The target is an ImmA/IrrE family metallo-endopeptidase from Corynebacterium.

Target sequence: MTNDDLHQLADQLGVTITTHDRGPKGWYHHHTRTISLRSDLRAANYRCTLAHELGHALAGDVPTGIAHFDQRAERAADMTAANMLISHAEYAAAEALYGAHPGAIARELGVTTHILAVWRDTYERQRT

Starting minibinder sequence: MKKSDIESVDLVFGSNDDDDDPYFYGVLIFLFKDGSIEHEPVKVKKSEDADEYRKKIIEEAAKEGYVILSEKLQ

Predicted structure:
């Protein structure tokens, strides 16, 4: 999905996207349907952070304050973001060009190495 | 701007996937009576247990005199 596709999804969910100057890369507030992204985020960091927060919005996530449940919600948001940003066809084409080199593949796909690692982990489990 | 104009405060956790960042982040979301929203980040060092850092963020909010909305909803 492009940045325009991600913004269209936010609109479809009734989610407002805003920015902040300090603190974490992004956050989602379910009671107000608000995503905020840190204003210094660049290309891949912007896409991946926005997709991650949209993962929370799709799930309707509210922090519980219980580490086990909140960490599971974070993993689910990462998996949702990876699936939104990386297709099997896109990954296969990038791997064919660059080999199994995570940095080169991540740059080709326009994602962070973190999101690529999440995607690869899910893909490899499905193959077993 | 005025604390007396705050309707509620909520706490969310911010994303941080940077292994070199020594902090976990929370964000206080202030809902004002006029419908406006403001926010303030809160952070704690990663050296603490995940449950302990969440408690510490809640304690920092309590020092400012705020009622955490998410606690009331649970």
């Amino acid at each position: 999905m492009t940045n325009d596709d991600l913004h269209q999804l936010a609109d479809q969910l009734g989610v407002t996207i805003t920015t902040h100057d300090r603190g974490p890369k992004g956050w989602y507030h379910h009671h107000t349907r608000t995503i905020s992204l840190r204003s210094d985020l660049r290309a891949a960091n912007y896409r991946c952070t926005l997709a991650h927060e949209l993962g929370h919005a799709l799930a309707g996530d509210v922090p519980t304050g219980i580490a086990h449940f909140d960490q599971r919600a974070e993993r689910a948001a990462d998996m949702t973001a990876a699936n939104m940003l990386i297709s099997h066809a896109e990954y296969a084409a990038a791997e064919a060009l660059y080999g199994a080199h995570p940095g080169a593949i991540a740059r080709e796909l326009g994602v962070t190495t973190h999101i690529l690692a999440v995607w690869r982990d899910t893909y490899e489990r499905q193959r077993t | 701007m005025k604390k007396s104009d705050i309707e509620s405060v909520d706490l969310v956790f911010g994303s941080n996937d940077d292994d070199d960042d020594p902090y976990f982040y929370g964000v206080l979301i202030f809902l004002f009576k006029d419908g406006s929203i403001e926010h303030e980040p809160v952070k704690v060092k990663k050296s603490e247990d995940a449950d302990e850092y969440r408690k510490k963020i809640i304690e920092e909010a309590a020092k400012e005199g705020y009622v955490i909305l998410s606690e009331k909803l649970q």

All structures and binding effects described here are predicted by computation, not measured at the bench.

## V12W in strand 1

Predicted affinity decreases sharply with V12W. The binder's Val12 nestles against the target's Trp27, His29 and Pro63, whereas the mutant cannot be placed reliably on the target. An indole is probably too bulky for this space.

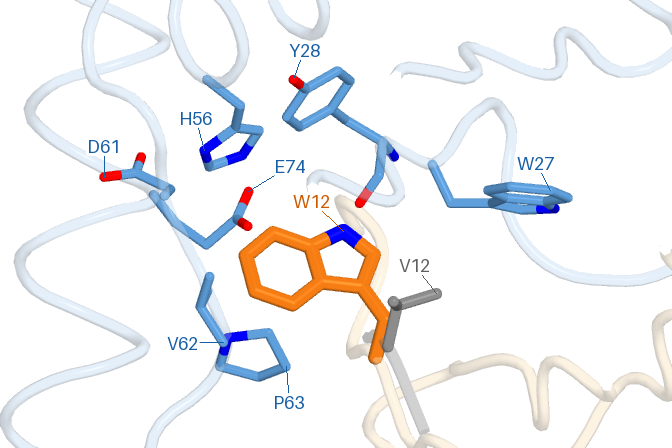
V12W, with the old side chain in gray, the new in orange, and target residues including Trp27, Tyr28 and Pro63 in blue. The close-ups each come from a single predicted structure, whose polar contacts are dashed; the text follows the consensus of the predictions, so the two can differ.

## I58L in helix 1

I58L is expected to hurt. Neither residue touches the target consistently, so the cause may be an indirect packing shift. The binder's Ser15 loses a hydrogen bond to target Gly26, and its Asp17 and Tyr25 lose some packing, although its Phe24 reaches target Gln71.

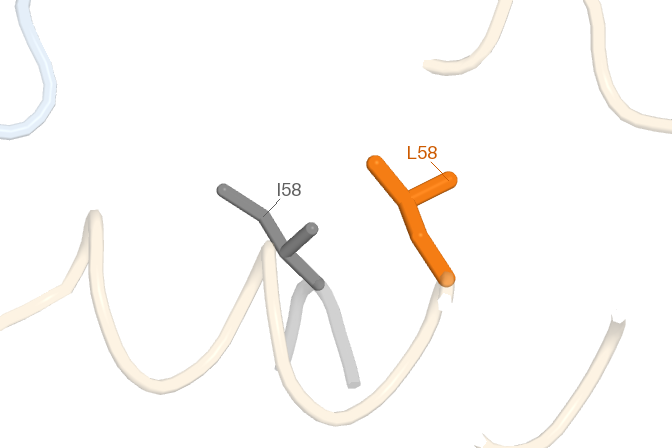
I58L, with the old binder overlaid on the new pose and no target residue close enough to draw.

## G14W after strand 1

The G14W swap is computed to be strongly unfavorable. The binder's Gly14 only grazes target Pro24, Gly26 and Trp27, and with tryptophan no dependable binding mode emerges. The loop may need glycine's small size or its backbone freedom.

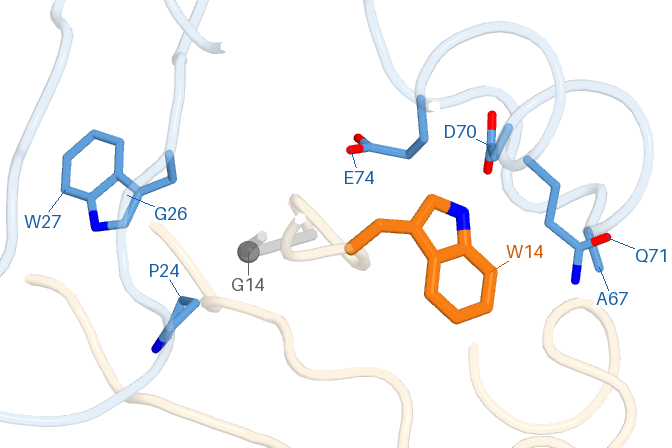
G14W among target residues including Pro24, Gly26, Trp27 and Asp70.

## V27W in strand 2

V27W brings a large decrease in predicted affinity. The binder's Val27 rests on target Pro24 and Trp27, but the mutant's position on the target is uncertain. The larger ring likely crowds surfaces that already meet.

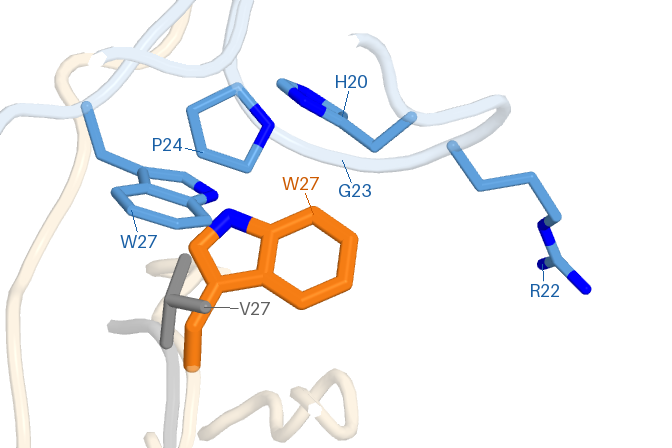
V27W beside target His20, Arg22, Gly23, Pro24 and Trp27.

## F13Y in strand 1

With F13Y, predicted affinity increases greatly. The binder's Phe13 lies against target Pro63; tyrosine keeps that contact and also packs against and hydrogen-bonds to target Asp70. Elsewhere, binder Leu31 meets target Thr32. The gain probably comes from giving a carboxylate a hydroxyl partner without sacrificing the ring's fit. This mutant becomes the baseline.

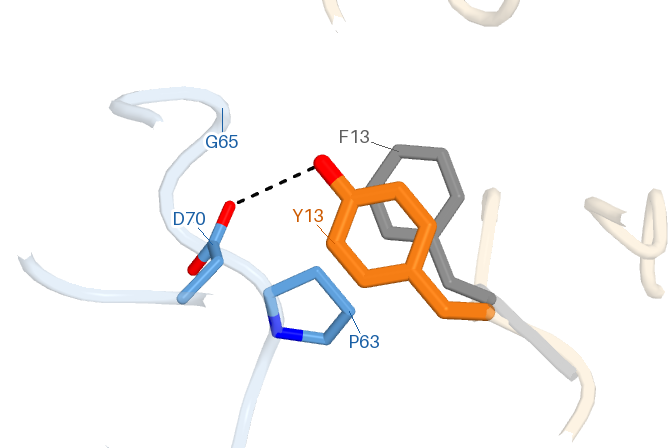
F13Y with target Pro63, Gly65 and Asp70.

## N16P in the loop

N16P is expected to hurt badly. The binder's Asn16 has no lasting target contact, and proline merely brushes target Lys25. Its neighbors change more: binder Ser15 loses a hydrogen bond to target Gly26, and binder Asp17 leaves target Lys25 and His114 for Arg38, while binder Asp19 takes up that histidine. Proline's rigid backbone may reshape the loop.

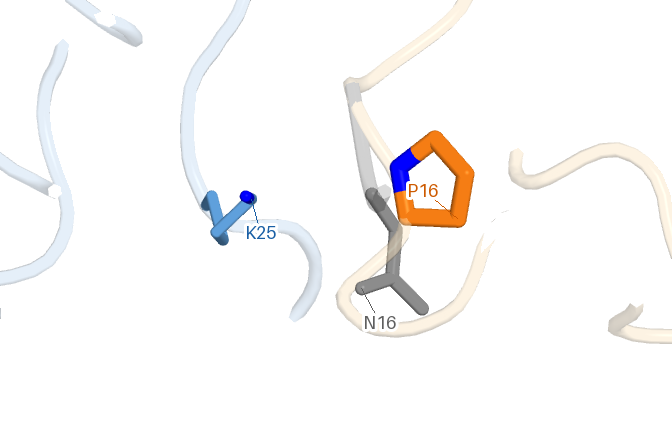
N16P near target Lys25.

## S15T in the loop

S15T is computed to be highly unfavorable. The binder's Ser15 pairs backbone to backbone with target Lys25 and Gly26, makes a further hydrogen bond to the Gly26 backbone, and bonds to target Glu53. Threonine lacks that further bond and presses against Lys25, while binder Asp17 again trades target Lys25 and His114 for Arg38. The added methyl group seems enough to disturb a close fit.

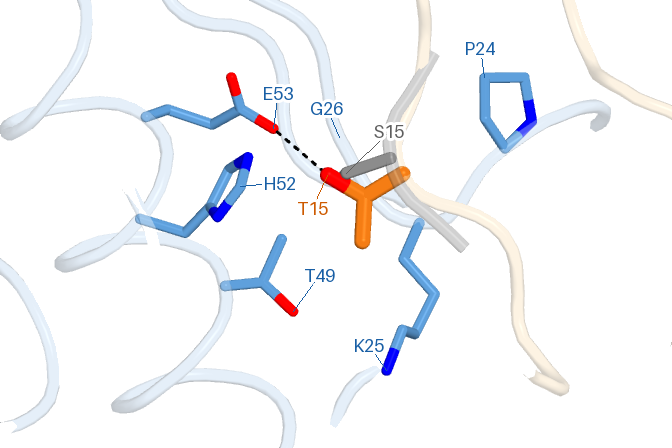
S15T with target Pro24, Lys25, Gly26, Thr49, His52 and Glu53.

## Y25Q in strand 2

Predicted affinity decreases for Y25Q. The binder's Tyr25 covers target Gly23 and Pro24, whereas glutamine hardly reaches the proline. Binder Ser15 also loses hydrogen bonds to target Lys25 and Gly26. A broad ring probably suits this glycine-proline surface better than a flexible amide does.

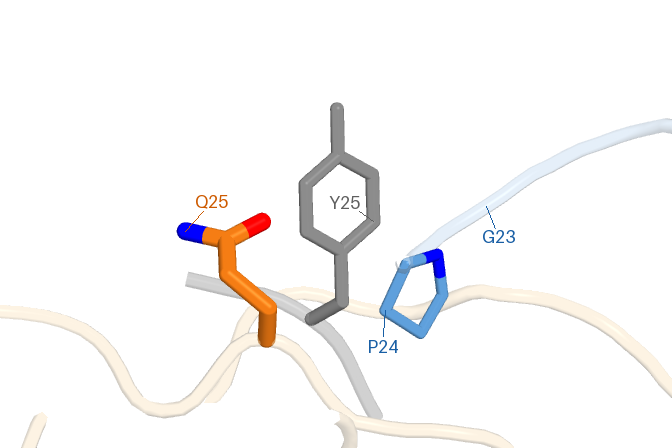
Y25Q next to target Gly23 and Pro24.

## D51A in helix 1

D51A is expected to help. The binder's Asp51 only skims target Ala67 in the baseline, and alanine skims target Ala67 and Gln71, so the contacts explain little. Removing a charge at the interface edge may lower the cost of shedding water. The baseline now carries F13Y and D51A.

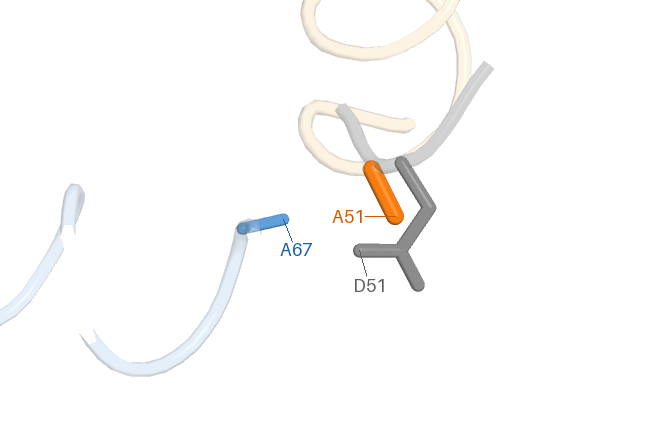
D51A near target Ala67.

## S15T with Ala51 present

On the new baseline, S15T again decreases predicted affinity steeply. As before, threonine misses serine's additional bond to target Gly26, and binder Asp17 abandons target Lys25 and His114 for Arg38. This time the salt bridge between binder Glu40 and target Arg22 also goes.

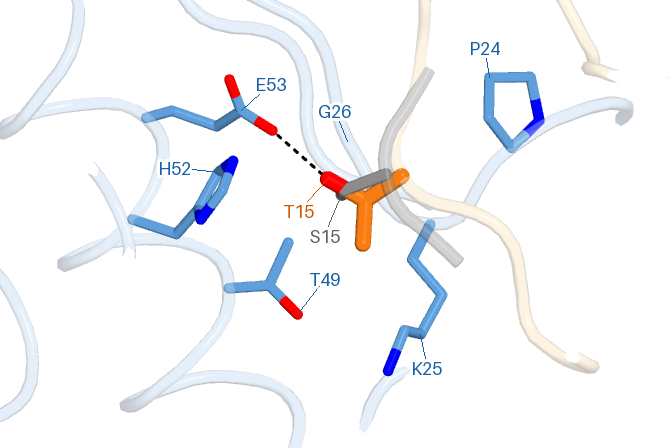
S15T among target residues including Lys25, Gly26 and Glu53.

## S8Y in strand 1

The S8Y mutant is computed to be markedly unfavorable. Neither side chain holds a target contact, leaving no direct explanation. The losses appear in the binder's helix, where Arg54 parts from target Ala67 and Gln71, and Ile58 from target Gly65.

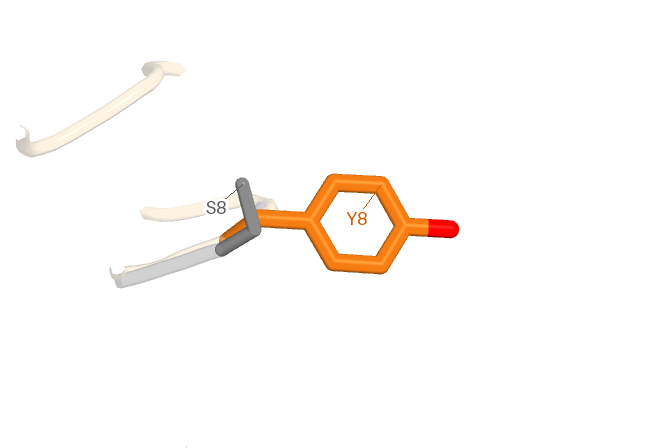
S8Y, with no target residue close enough to draw.

## E40Q in strand 3

E40Q is expected to hurt severely. The binder's Glu40 forms a salt bridge with target Arg22, while glutamine finds no stable partner on the target. Binder Ile58 also slips off target Gly65. Since the swap nearly preserves shape, the negative charge is probably what matters.

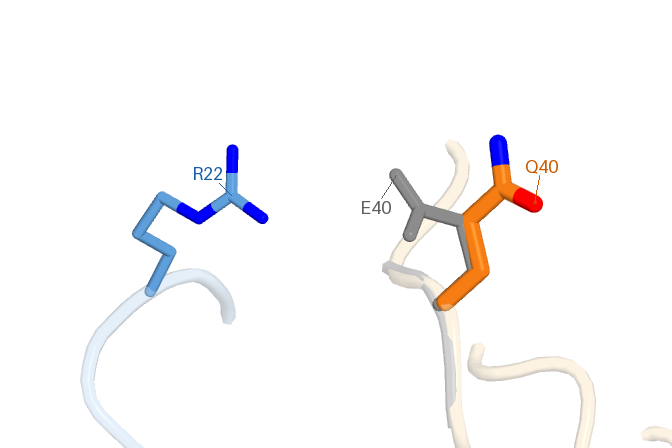
E40Q with target Arg22.

## D19P in the loop

A large decrease in predicted affinity follows D19P. Neither residue engages the target steadily, yet binder Glu40 loses its bridge to target Arg22, and binder Arg54 leaves target Ala67. A stiffer loop might shift how the binder sits, though the contacts do not show how.

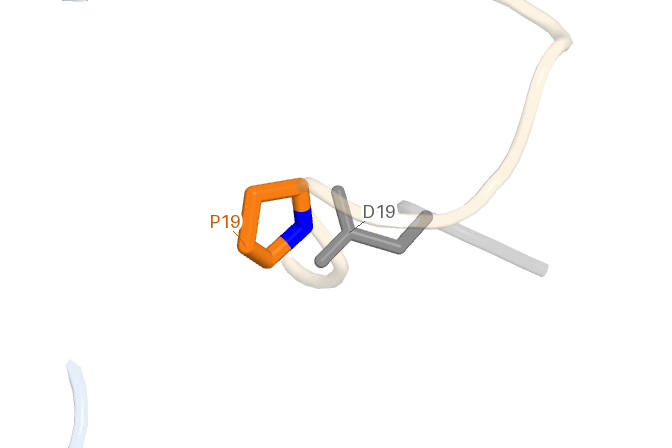
D19P, with the old binder overlaid on the new pose and no target residue near enough to show.

## Y25D in strand 2

Y25D is computed to be very unfavorable. Aspartate keeps tyrosine's contact with target Pro24 but not Gly23. Binder Phe24 and Lys46 gain contacts around target Gln71, but binder Ser15 loses the same hydrogen bonds as with Y25Q. Both swaps suggest that the ring helps hold the loop against the target.

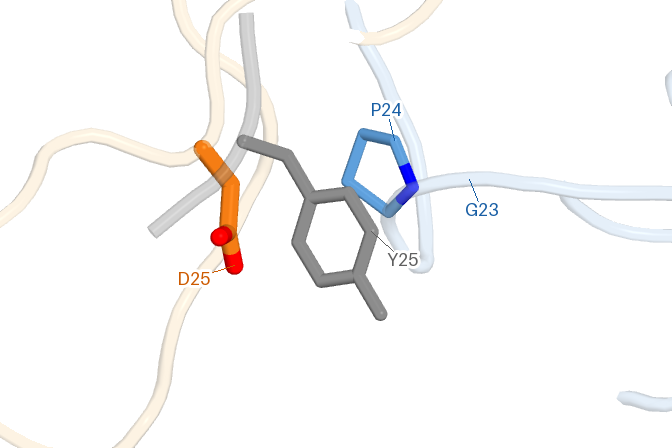
Y25D beside target Gly23 and Pro24.

## N16P with Ala51 present

Repeated on this baseline, N16P is still expected to hurt greatly. Proline adds only a glancing touch on target Lys25, where asparagine had no steady hold. Binder Ser15 again loses a bond to target Gly26, and binder Asp17 switches to target Arg38, consistent with the same loop distortion.

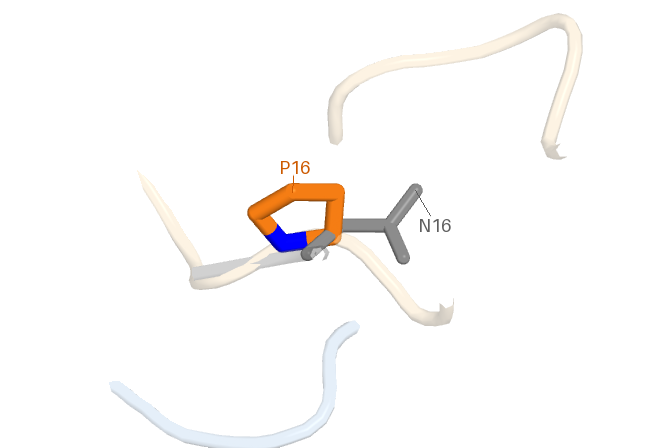
N16P, with no target residue close enough to draw.

## R54Y in helix 1

For R54Y, predicted affinity decreases substantially. The binder's Arg54 lies along target Ala67, Asp70 and Gln71; tyrosine makes only faint contact with target Pro63 and Gly65, although binder Val12 gains target Tyr28. Arginine's flexible reach, and perhaps its positive charge near the aspartate, seems better suited to this target helix.

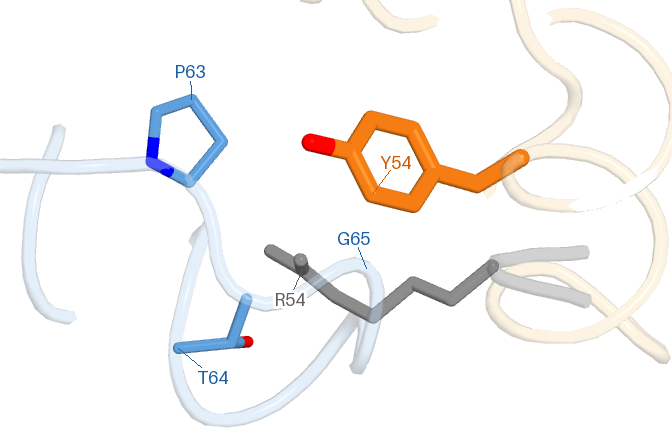
R54Y near target Pro63, Thr64 and Gly65, with the old binder overlaid on the new pose.

## What the target wants

The best design combines F13Y and D51A, and its predicted affinity is far above that of the start.

Final sequence: MKKSDIESVDLVYGSNDDDDDPYFYGVLIFLFKDGSIEHEPVKVKKSEDAAEYRKKIIEEAAKEGYVILSEKLQ

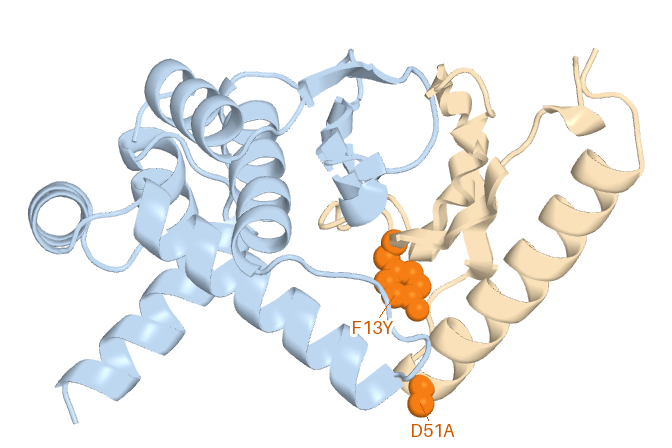
The final complex, with the target in pale blue, the binder in pale orange, and the F13Y and D51A side chains as orange spheres.

The predictions favor a binder sheet that lays compact hydrophobic side chains, Val12, Val27 and Ile29, around target Trp27. They also favor two binder tyrosines: Tyr25 over target Gly23 and Pro24, and Tyr13 on target Pro63 with a hydrogen bond to Asp70.

In the binder's loop, the preferred arrangement has glycine at 14, a small hydroxyl residue, Ser15, bonded to target Lys25, Gly26 and Glu53, and Asp17 paired with target Lys25. Charge appears useful where it has a partner, as with binder Glu40 at target Arg22 and binder Arg54 by target Asp70, while neutral alanine is preferred to aspartate at binder position 51.

The predictions argue against tryptophan at binder positions 12, 14 and 27, proline at 16 and 19, and loss of the ring at 25. They also disfavor the conservative swaps S15T and I58L, and tyrosine at position 8, even though it makes no steady contact with the target.